# Side-chain preferences at the interface of a minibinder and a UspA domain protein

The target is a UspA domain protein from Chromobacteriaceae, modelled with this sequence: MIETLTSPSSRVVAIKLRGTLHDVDYRTLEPLVEAALRDGKKARLYAQFDDFHGWDLHAVWDDMKFGTRHYADFERIAVVGDETWQEWMVKLVRPFTLASLRYFPSEETPAAWAWIHEEL

The starting design is a 67-residue minibinder: MSPAEKEAEVYKIHERAMFILFLLFMEMFSTFKTYGVKEGKKVAEKIVERGEKEAKKAREEMEAVLN

This is the structural model for those sequences.
Amino acid sequence: MIETLTSPSSRVVAIKLRGTLHDVDYRTLEPLVEAALRDGKKARLYAQFDDFHGWDLHAVWDDMKFGTRHYADFERIAVVGDETWQEWMVKLVRPFTLASLRYFPSEETPAAWAWIHEEL
Amino acid sequence: MSPAEKEAEVYKIHERAMFILFLLFMEMFSTFKTYGVKEGKKVAEKIVERGEKEAKKAREEMEAVLN
């Protein structure tokens, strides 16, 4: 499940990921990204993991398609969570993205939020 | 090669790189589910190293097309 979080900037896509991600969750995400890109500037992603169990097969495929479509559209990505696998996923993804990608433990949520909104 | 043809070729290289990332992503997630944190980190290091090599290779291929 993807929950939309309120951001003071239209360029920031702020979401919380909880439970298992399904195909429908990615349909929710795409309009948010399109709106954040409306002014021709790159977007920023704030993704907070909370009690996250993973992806179903459809959602994994949607995740790959999303990454392919938007690989140049983000300038900053913050991943917030408490699980070791999340930190290692950030390490894996980092060389494949043009964005500045950072992992923050949940107790550093204010720092992650501040970094995503920096200079906006 | 025209600018449009170069852009199409770069996109193909990027698409292939994203598919490789997808496979490594699945392997990483499965690793932590199968082995837990301690043993999973050891395997995860190797997966990251493979990812770095593949990403570097893709960037070099894209640069060659653009130059």

The site is largely helical and hydrophobic. One stretch of the target presents Thr84, Trp85, Trp88, Met89, Leu92, Val93, Pro95 and Phe96, another runs from Val60 to Tyr71, and a loop contributes Phe52 to Trp55. Helix 1 of the binder contacts both stretches, while helix 2 follows the first.

All structures and binding outcomes here are computational estimates, and none has been measured. Each variant is built on and compared with the baseline, meaning the best design up to that point. Swaps always refer to binder positions.

## The ends and flanks of the site

The first variant, F32V/A55E, alters Phe32, which rests against target Thr84, Trp85 and Trp88, and Ala55, which lies on target Pro95 and Phe96. For this variant, we would expect binding to be much weaker than the baseline's. No reliable bound arrangement emerges, so there are no new contacts to interpret. Valine may be too short to cover the tryptophans, and glutamate may force bulk and charge onto a nonpolar surface, but the two effects cannot be separated.

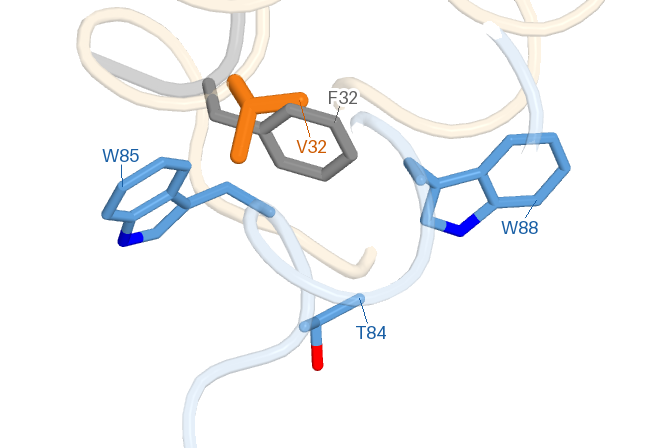
F32V, laid onto the starting design's pose beside target Thr84, Trp85 and Trp88, with the old side chain in gray, the new one in orange and target residues in blue. Each close-up shows one of several predicted models, with close polar atoms joined by dashes; only those that persist from model to model count as bonds in the text.

M18Y/G51Y replaces Met18 on helix 1, which contacts target Gly67 and Thr68, and Gly51 on helix 2, which only grazes target Leu92, Pro95 and Phe96. The variant is predicted to bind the target far worse. Tyr18 forms a hydrogen bond to target Asp63 and meets Met64, Gly67 and Phe96, while Tyr51 reaches target Leu92. Helix 1 picks up some other contacts, but binder Leu24 and Met28 lose target Leu92, and binder Phe29 loses target Met89. One or both rings may disturb the existing fit by more than their new contacts repay.

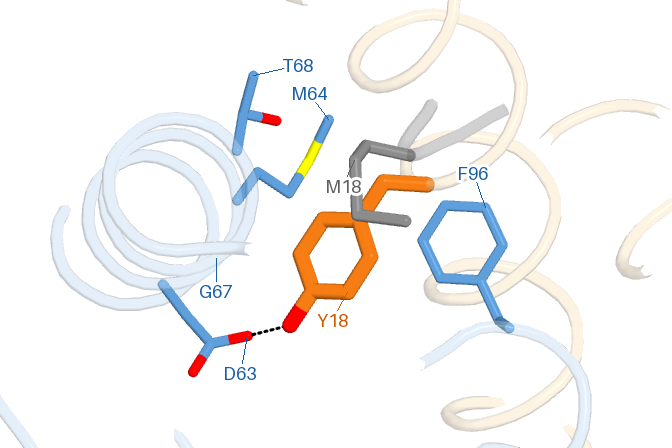
M18Y among target Asp63, Met64, Gly67, Thr68 and Phe96.

E52Y changes a helix 2 glutamate at the fringe of target Pro95. According to the structural model, it leaves binding essentially unaffected. Tyr52 settles against the proline, but this peripheral contact appears to be worth little. The starting design remains the baseline.

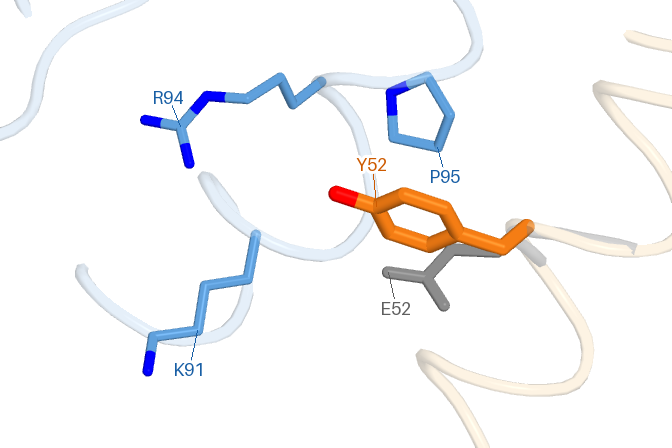
E52Y near target Lys91, Arg94 and Pro95.

## Around target Thr84 and Trp88

K41E/M62E makes two swaps on helix 2, where Lys41 lies against target Trp88 and Met62 has no consistent partner on the target. Once both are in the sequence, predicted affinity is higher, and the pair enters the baseline. Glu41 contacts target Thr84 and Trp88 and forms a hydrogen bond to the latter. Glu62 just brushes target Tyr71, and binder His14 and Glu15 draw away from target Thr68. Unlike lysine, glutamate can accept a hydrogen bond from an indole NH, which offers a plausible explanation, although neither swap is tested alone.

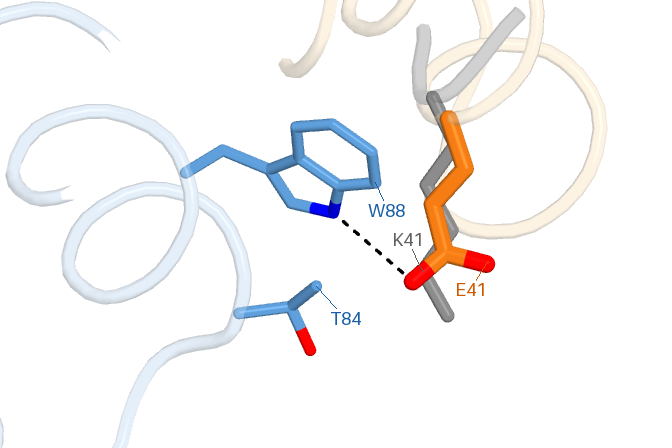
K41E beside target Thr84 and Trp88.

E41Q removes the charge from the glutamate now bonded to target Trp88. In the model, this renders the binder no more or less sticky toward the target. Gln41 preserves both the packing and the hydrogen bond, suggesting that a neutral acceptor serves equally well. The baseline keeps Glu41.

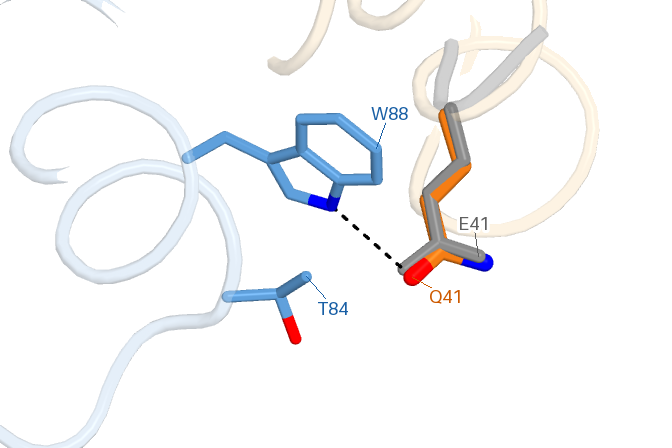
E41Q with target Thr84 and Trp88.

V37S replaces the valine that sits on target Thr84 near the start of helix 2. We would expect binding on par with the baseline's. Ser37 scarcely reaches the threonine, while farther away binder Glu15 contacts target Thr68 and binder Met18 contacts target Tyr71. The valine's contribution seems small, and the swap is not carried forward.

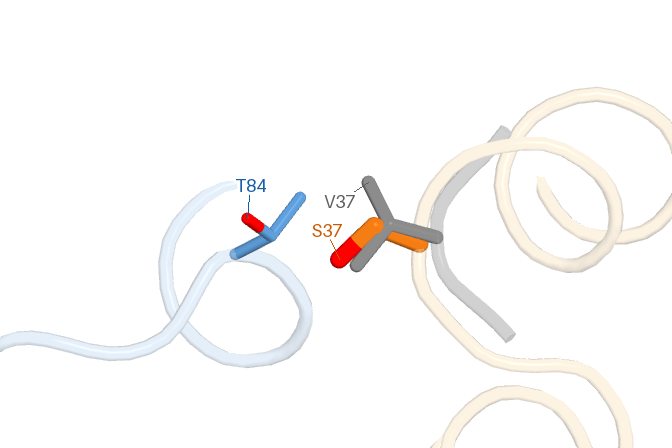
V37S next to target Thr84.

## Along the face of helix 1

M18K/L21Y changes Met18, which in this baseline touches target Gly67, Thr68 and Phe96, and Leu21, which nestles among target Leu92, Val93 and Phe96. The variant is predicted to bind much worse. Lys18 retains only target Thr68, and Tyr21 loses target Leu92. Binder Tyr11 and Ala17 also part from target Thr68 and Phe96, respectively. A charge and a larger, hydroxyl-bearing ring probably suit this nonpolar patch poorly. Both variants that replace Met18 fare badly, but each includes a second swap that could be responsible.

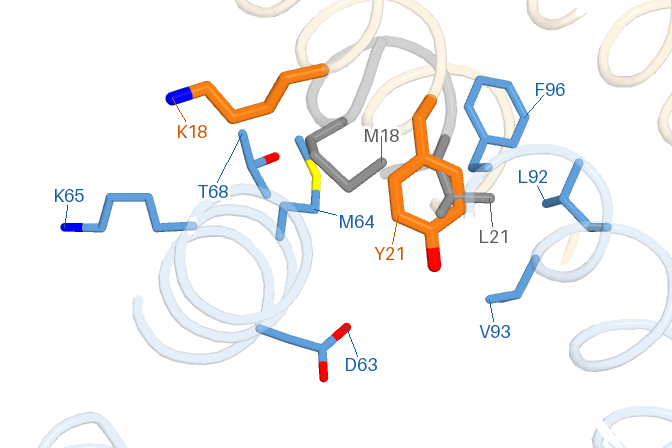
M18K/L21Y with nearby target residues, including Thr68, Leu92, Val93 and Phe96.

F22Y adds a hydroxyl to a ring that leans on target Val60. The structural model indicates little change in binding. Tyr22 makes the same contact, so the hydroxyl is apparently accommodated without finding a useful partner.

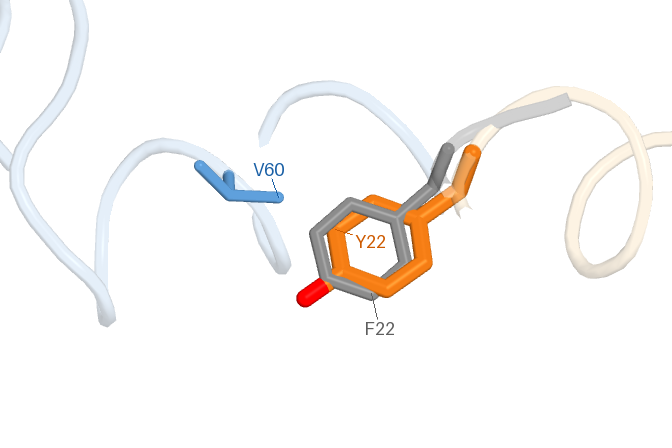
F22Y beside target Val60.

E15D/F25W shortens Glu15, which is marginally in reach of target Thr68, and enlarges Phe25, which contacts target Trp55, Met89 and Val93. With both in the sequence, computed affinity is about the same. Asp15 forms a salt bridge with target Lys65 and a hydrogen bond to target Thr68. Trp25 keeps target Trp55 and Met89 but gives up Val93. A gain may be cancelling a loss, or both may be small, since exposed polar pairs must compete with water.

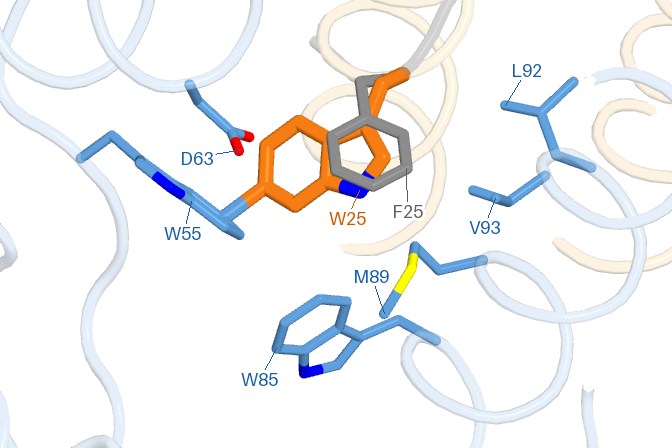
F25W among target residues including Trp55, Trp85, Met89 and Val93.

F29Y modifies the ring lying against target His53 and Gly54 in the loop, and against target Trp85. As modelled, the swap leaves the binder about as sticky as before. Tyr29 forms a hydrogen bond to the backbone of target His53 and rests on target Trp85 and Met89. Exchanging loop packing for these contacts looks like an even trade. None of these helix 1 variants displaces the baseline.

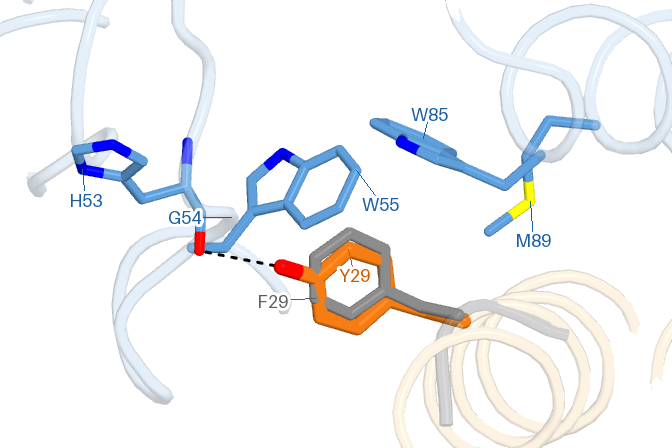
F29Y with target His53, Gly54, Trp55, Trp85 and Met89.

## Helix 2 and the rim of the interface

A44E/I47V alters Ala44, which faces target Trp88, and Ile47, which touches target Leu92. We would expect binding to be far weaker than the baseline's. The binder can no longer be placed on the target with confidence. A long, charged side chain where a methyl group met the tryptophan is the likelier cause on chemical grounds, though this variant does not isolate it.

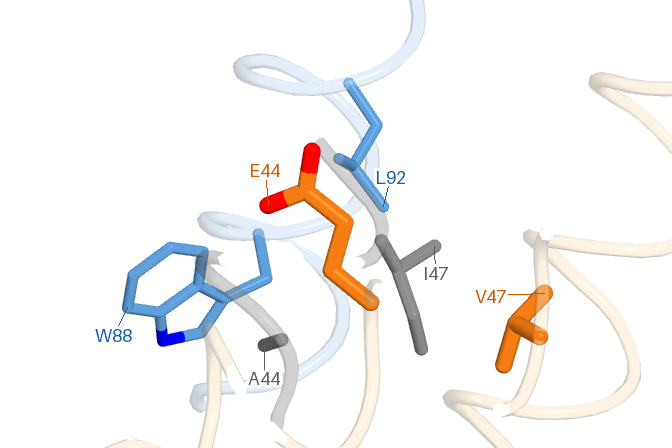
A44E/I47V with target Trp88 and Leu92.

E41N shortens and neutralises the residue that contacts target Thr84 and bonds to target Trp88. The variant is predicted to bind about as well. Asn41 keeps the hydrogen bond without the packing, and binder Phe25 gains target Trp85. Glutamate, glutamine and asparagine thus behave alike, consistent with their shared hydrogen bond mattering more than length or charge.

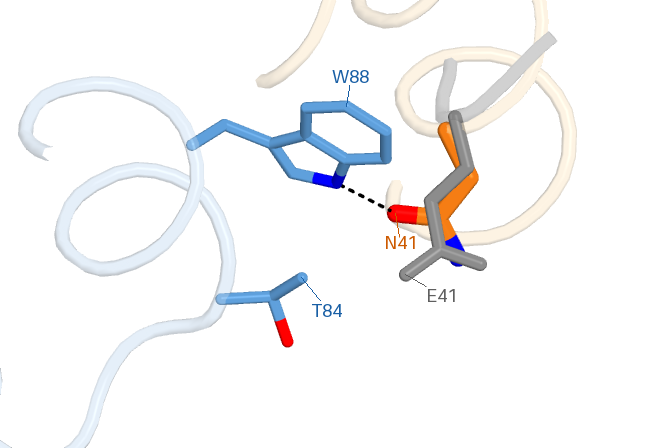
E41N near target Thr84 and Trp88.

F22Q/V37L replaces Phe22, on target Val60, and Val37, on target Thr84. According to the model, the pair has no appreciable effect on binding. Gln22 extends along target Val60, Asp63 and Met64, and Leu37 maintains the threonine contact. Unless the swaps offset each other, position 22 has no particular need for an aromatic ring.

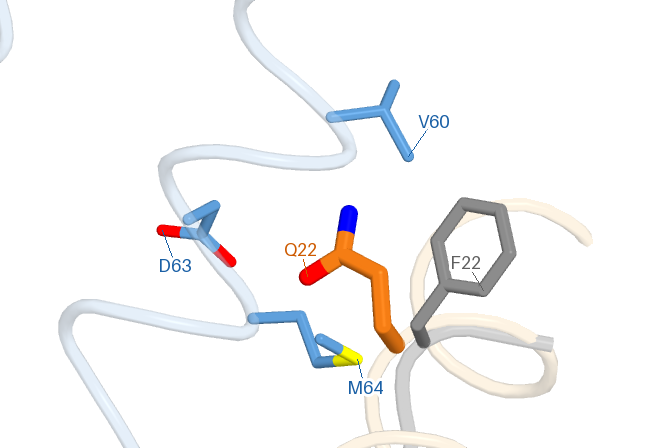
F22Q alongside target Val60, Asp63 and Met64.

F32H/E54D changes Phe32, which covers target Thr84, Trp85 and Trp88, and Glu54, which skims target Phe96. Once these swaps are made, expected affinity is lower. Asp54 remains as marginal as the glutamate, whereas His32 holds only target Trp85. Binder Val37 and Glu41 both lose target Thr84, and the hydrogen bond to target Trp88 disappears. The losses cluster around position 32, suggesting that the smaller, more polar ring supports this corner less well.

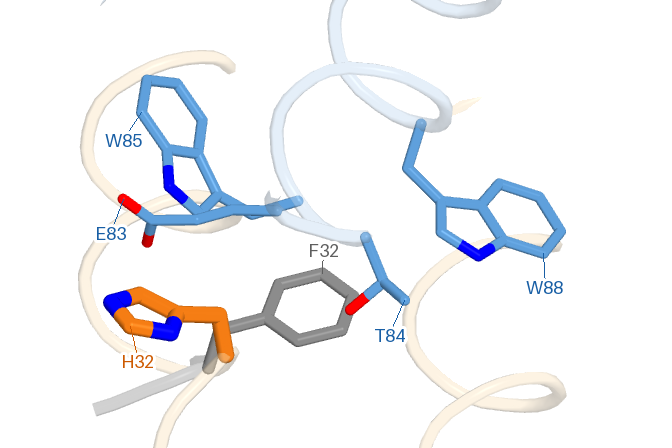
F32H with target Glu83, Thr84, Trp85 and Trp88.

H14R/R59K replaces His14, which touches target Tyr71, and Arg59, which donates a hydrogen bond to the backbone of target Pro95. In the prediction, the binder becomes neither more nor less sticky. Arg14 still meets the tyrosine, now joined by binder Met18, while Lys59 loses the bond and hardly reaches the proline. That bond appears either dispensable or easily compensated.

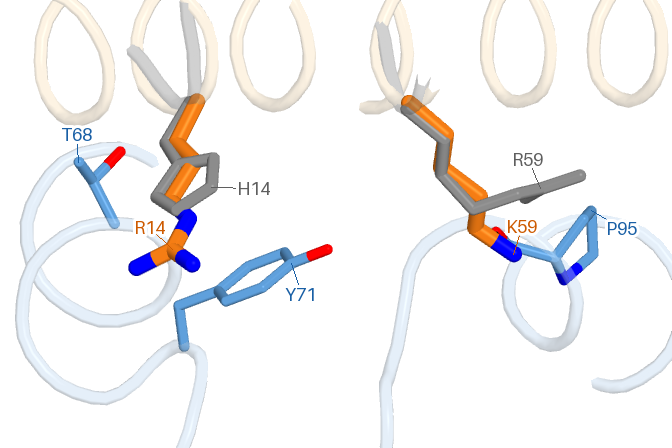
H14R/R59K with target Thr68, Tyr71 and Pro95.

E45S shortens a helix 2 glutamate that flanks target Trp88. We would expect binding comparable to the baseline's. Ser45 still touches the tryptophan, so the contact probably depends on atoms near the backbone more than on the carboxylate. The baseline still carries only K41E/M62E.

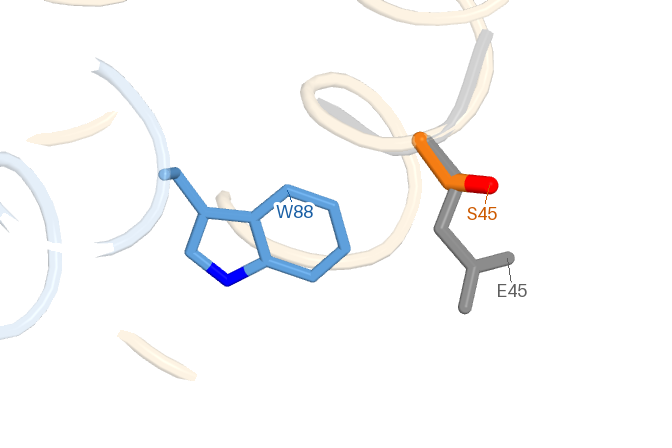
E45S beside target Trp88.

## Around target Leu92, Val60 and Met89

I47A trims the isoleucine lying against target Leu92. The variant is predicted to bind the target better and becomes the baseline. Ala47 is almost out of reach of that leucine, and binder Met28 also loses it. However, binder Phe25 gains target Trp85, and binder Lys33 forms a salt bridge with target Glu83. Removing bulk may let the helices settle differently, with benefits some distance from the swap. The result also strengthens the suspicion that A44E caused the decline seen with A44E/I47V.

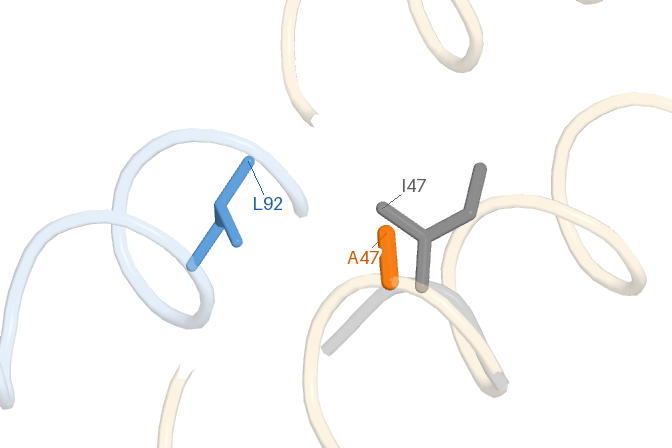
I47A next to target Leu92.

F22T replaces a ring that now rests on target Val60 and Met64. According to the structural model, it increases binding, and the swap is carried forward. Thr22 makes only glancing contact with those residues, but binder Glu15, Phe19 and Met26 engage target Thr68, Trp61 and Val60, respectively. Binder Met18 loses target Phe96, and binder Glu52 loses target Pro95. Since the longer tyrosine and glutamine brought no gain on the earlier baseline, compactness seems a likelier explanation than polarity, perhaps because it lets neighbouring residues approach.

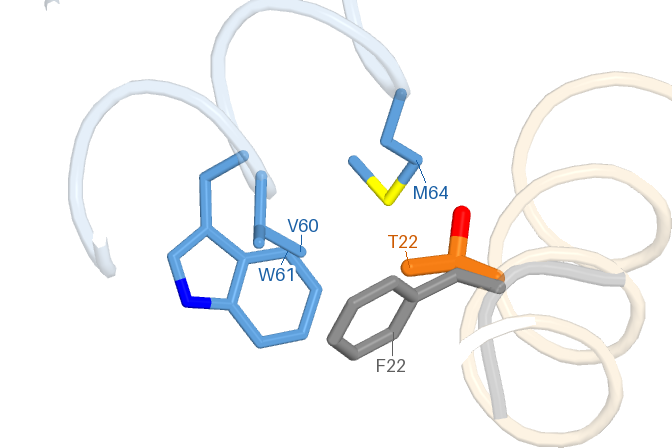
F22T with target Val60, Trp61 and Met64.

M28R/E52N changes Met28, which lies against target Trp88 and Met89, and Glu52, at the edge of target Pro95. With this pair in the sequence, predicted affinity is much lower, and the baseline stands. Asn52 stays peripheral, but Arg28 finds no stable contact with the target. Binder Glu41 loses its hydrogen bond to target Trp88 and binder Phe19 leaves target Trp61, although binder Met18 and Met26 gain contacts. The probable cause is the arginine, whose charge would be costly to bury in this hydrophobic patch.

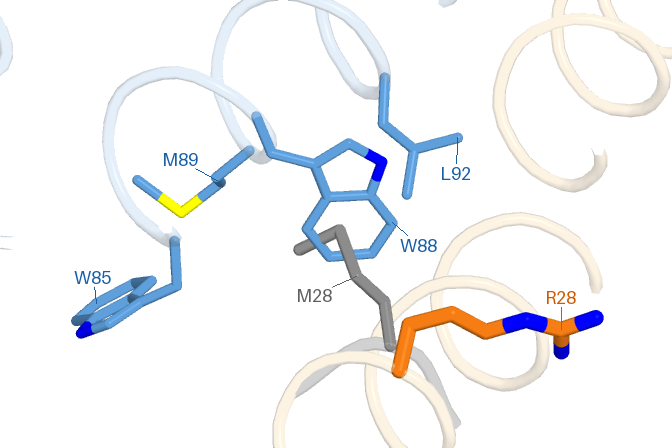
M28R among target Trp85, Trp88, Met89 and Leu92.

## The interface as a whole

The best design carries F22T/K41E/I47A/M62E. Its interface is modelled with confidence, and it is predicted to bind far better than the starting design.

Its sequence is: MSPAEKEAEVYKIHERAMFILTLLFMEMFSTFKTYGVKEGEKVAEKAVERGEKEAKKAREEEEAVLN

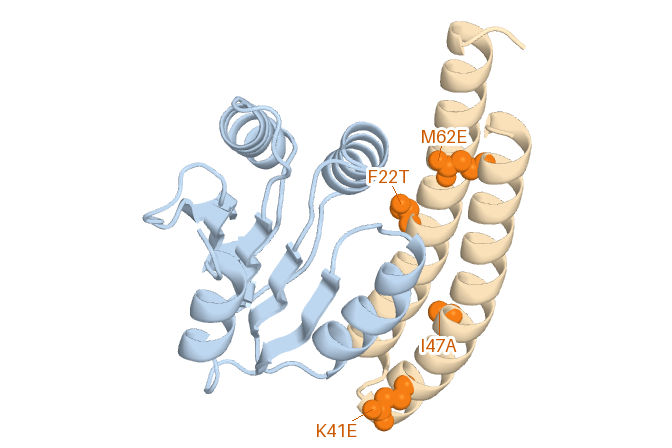
The final complex, with the target in pale blue, the binder in pale orange and the side chains changed by F22T/K41E/I47A/M62E as orange spheres.

The predictions favor a continuous hydrophobic face against the target surface from Trp85 to Phe96. On the binder, Met18, Leu21, Phe25, Met28, Phe29 and Phe32 form the core of that face along helix 1, supported by Ala44, Val48 and Ala55 on helix 2. Tryptophan at 25 and tyrosine at 29 appear acceptable. Polar groups are best placed at the border, with a hydrogen-bond acceptor at binder position 41 for target Trp88, and binder Lys33 near target Glu83 and the backbone of target Phe52.

Small side chains are favored at binder positions 22 and 47, where threonine and alanine each improve predicted binding while touching the target less. Binder positions 14, 15, 37, 45 and 59 appear tolerant, as does 52 toward tyrosine, and extra contacts along this rim bring little.

The predictions argue against introducing charge at binder positions 18, 28, 44 and 55, placing bulky rings at 18, 21 and 51, or shrinking Phe32. Each of these cautions rests on paired swaps, so the evidence is firmer for the general pattern than for any one position: the central face should stay nonpolar and closely fitted, without being overfilled.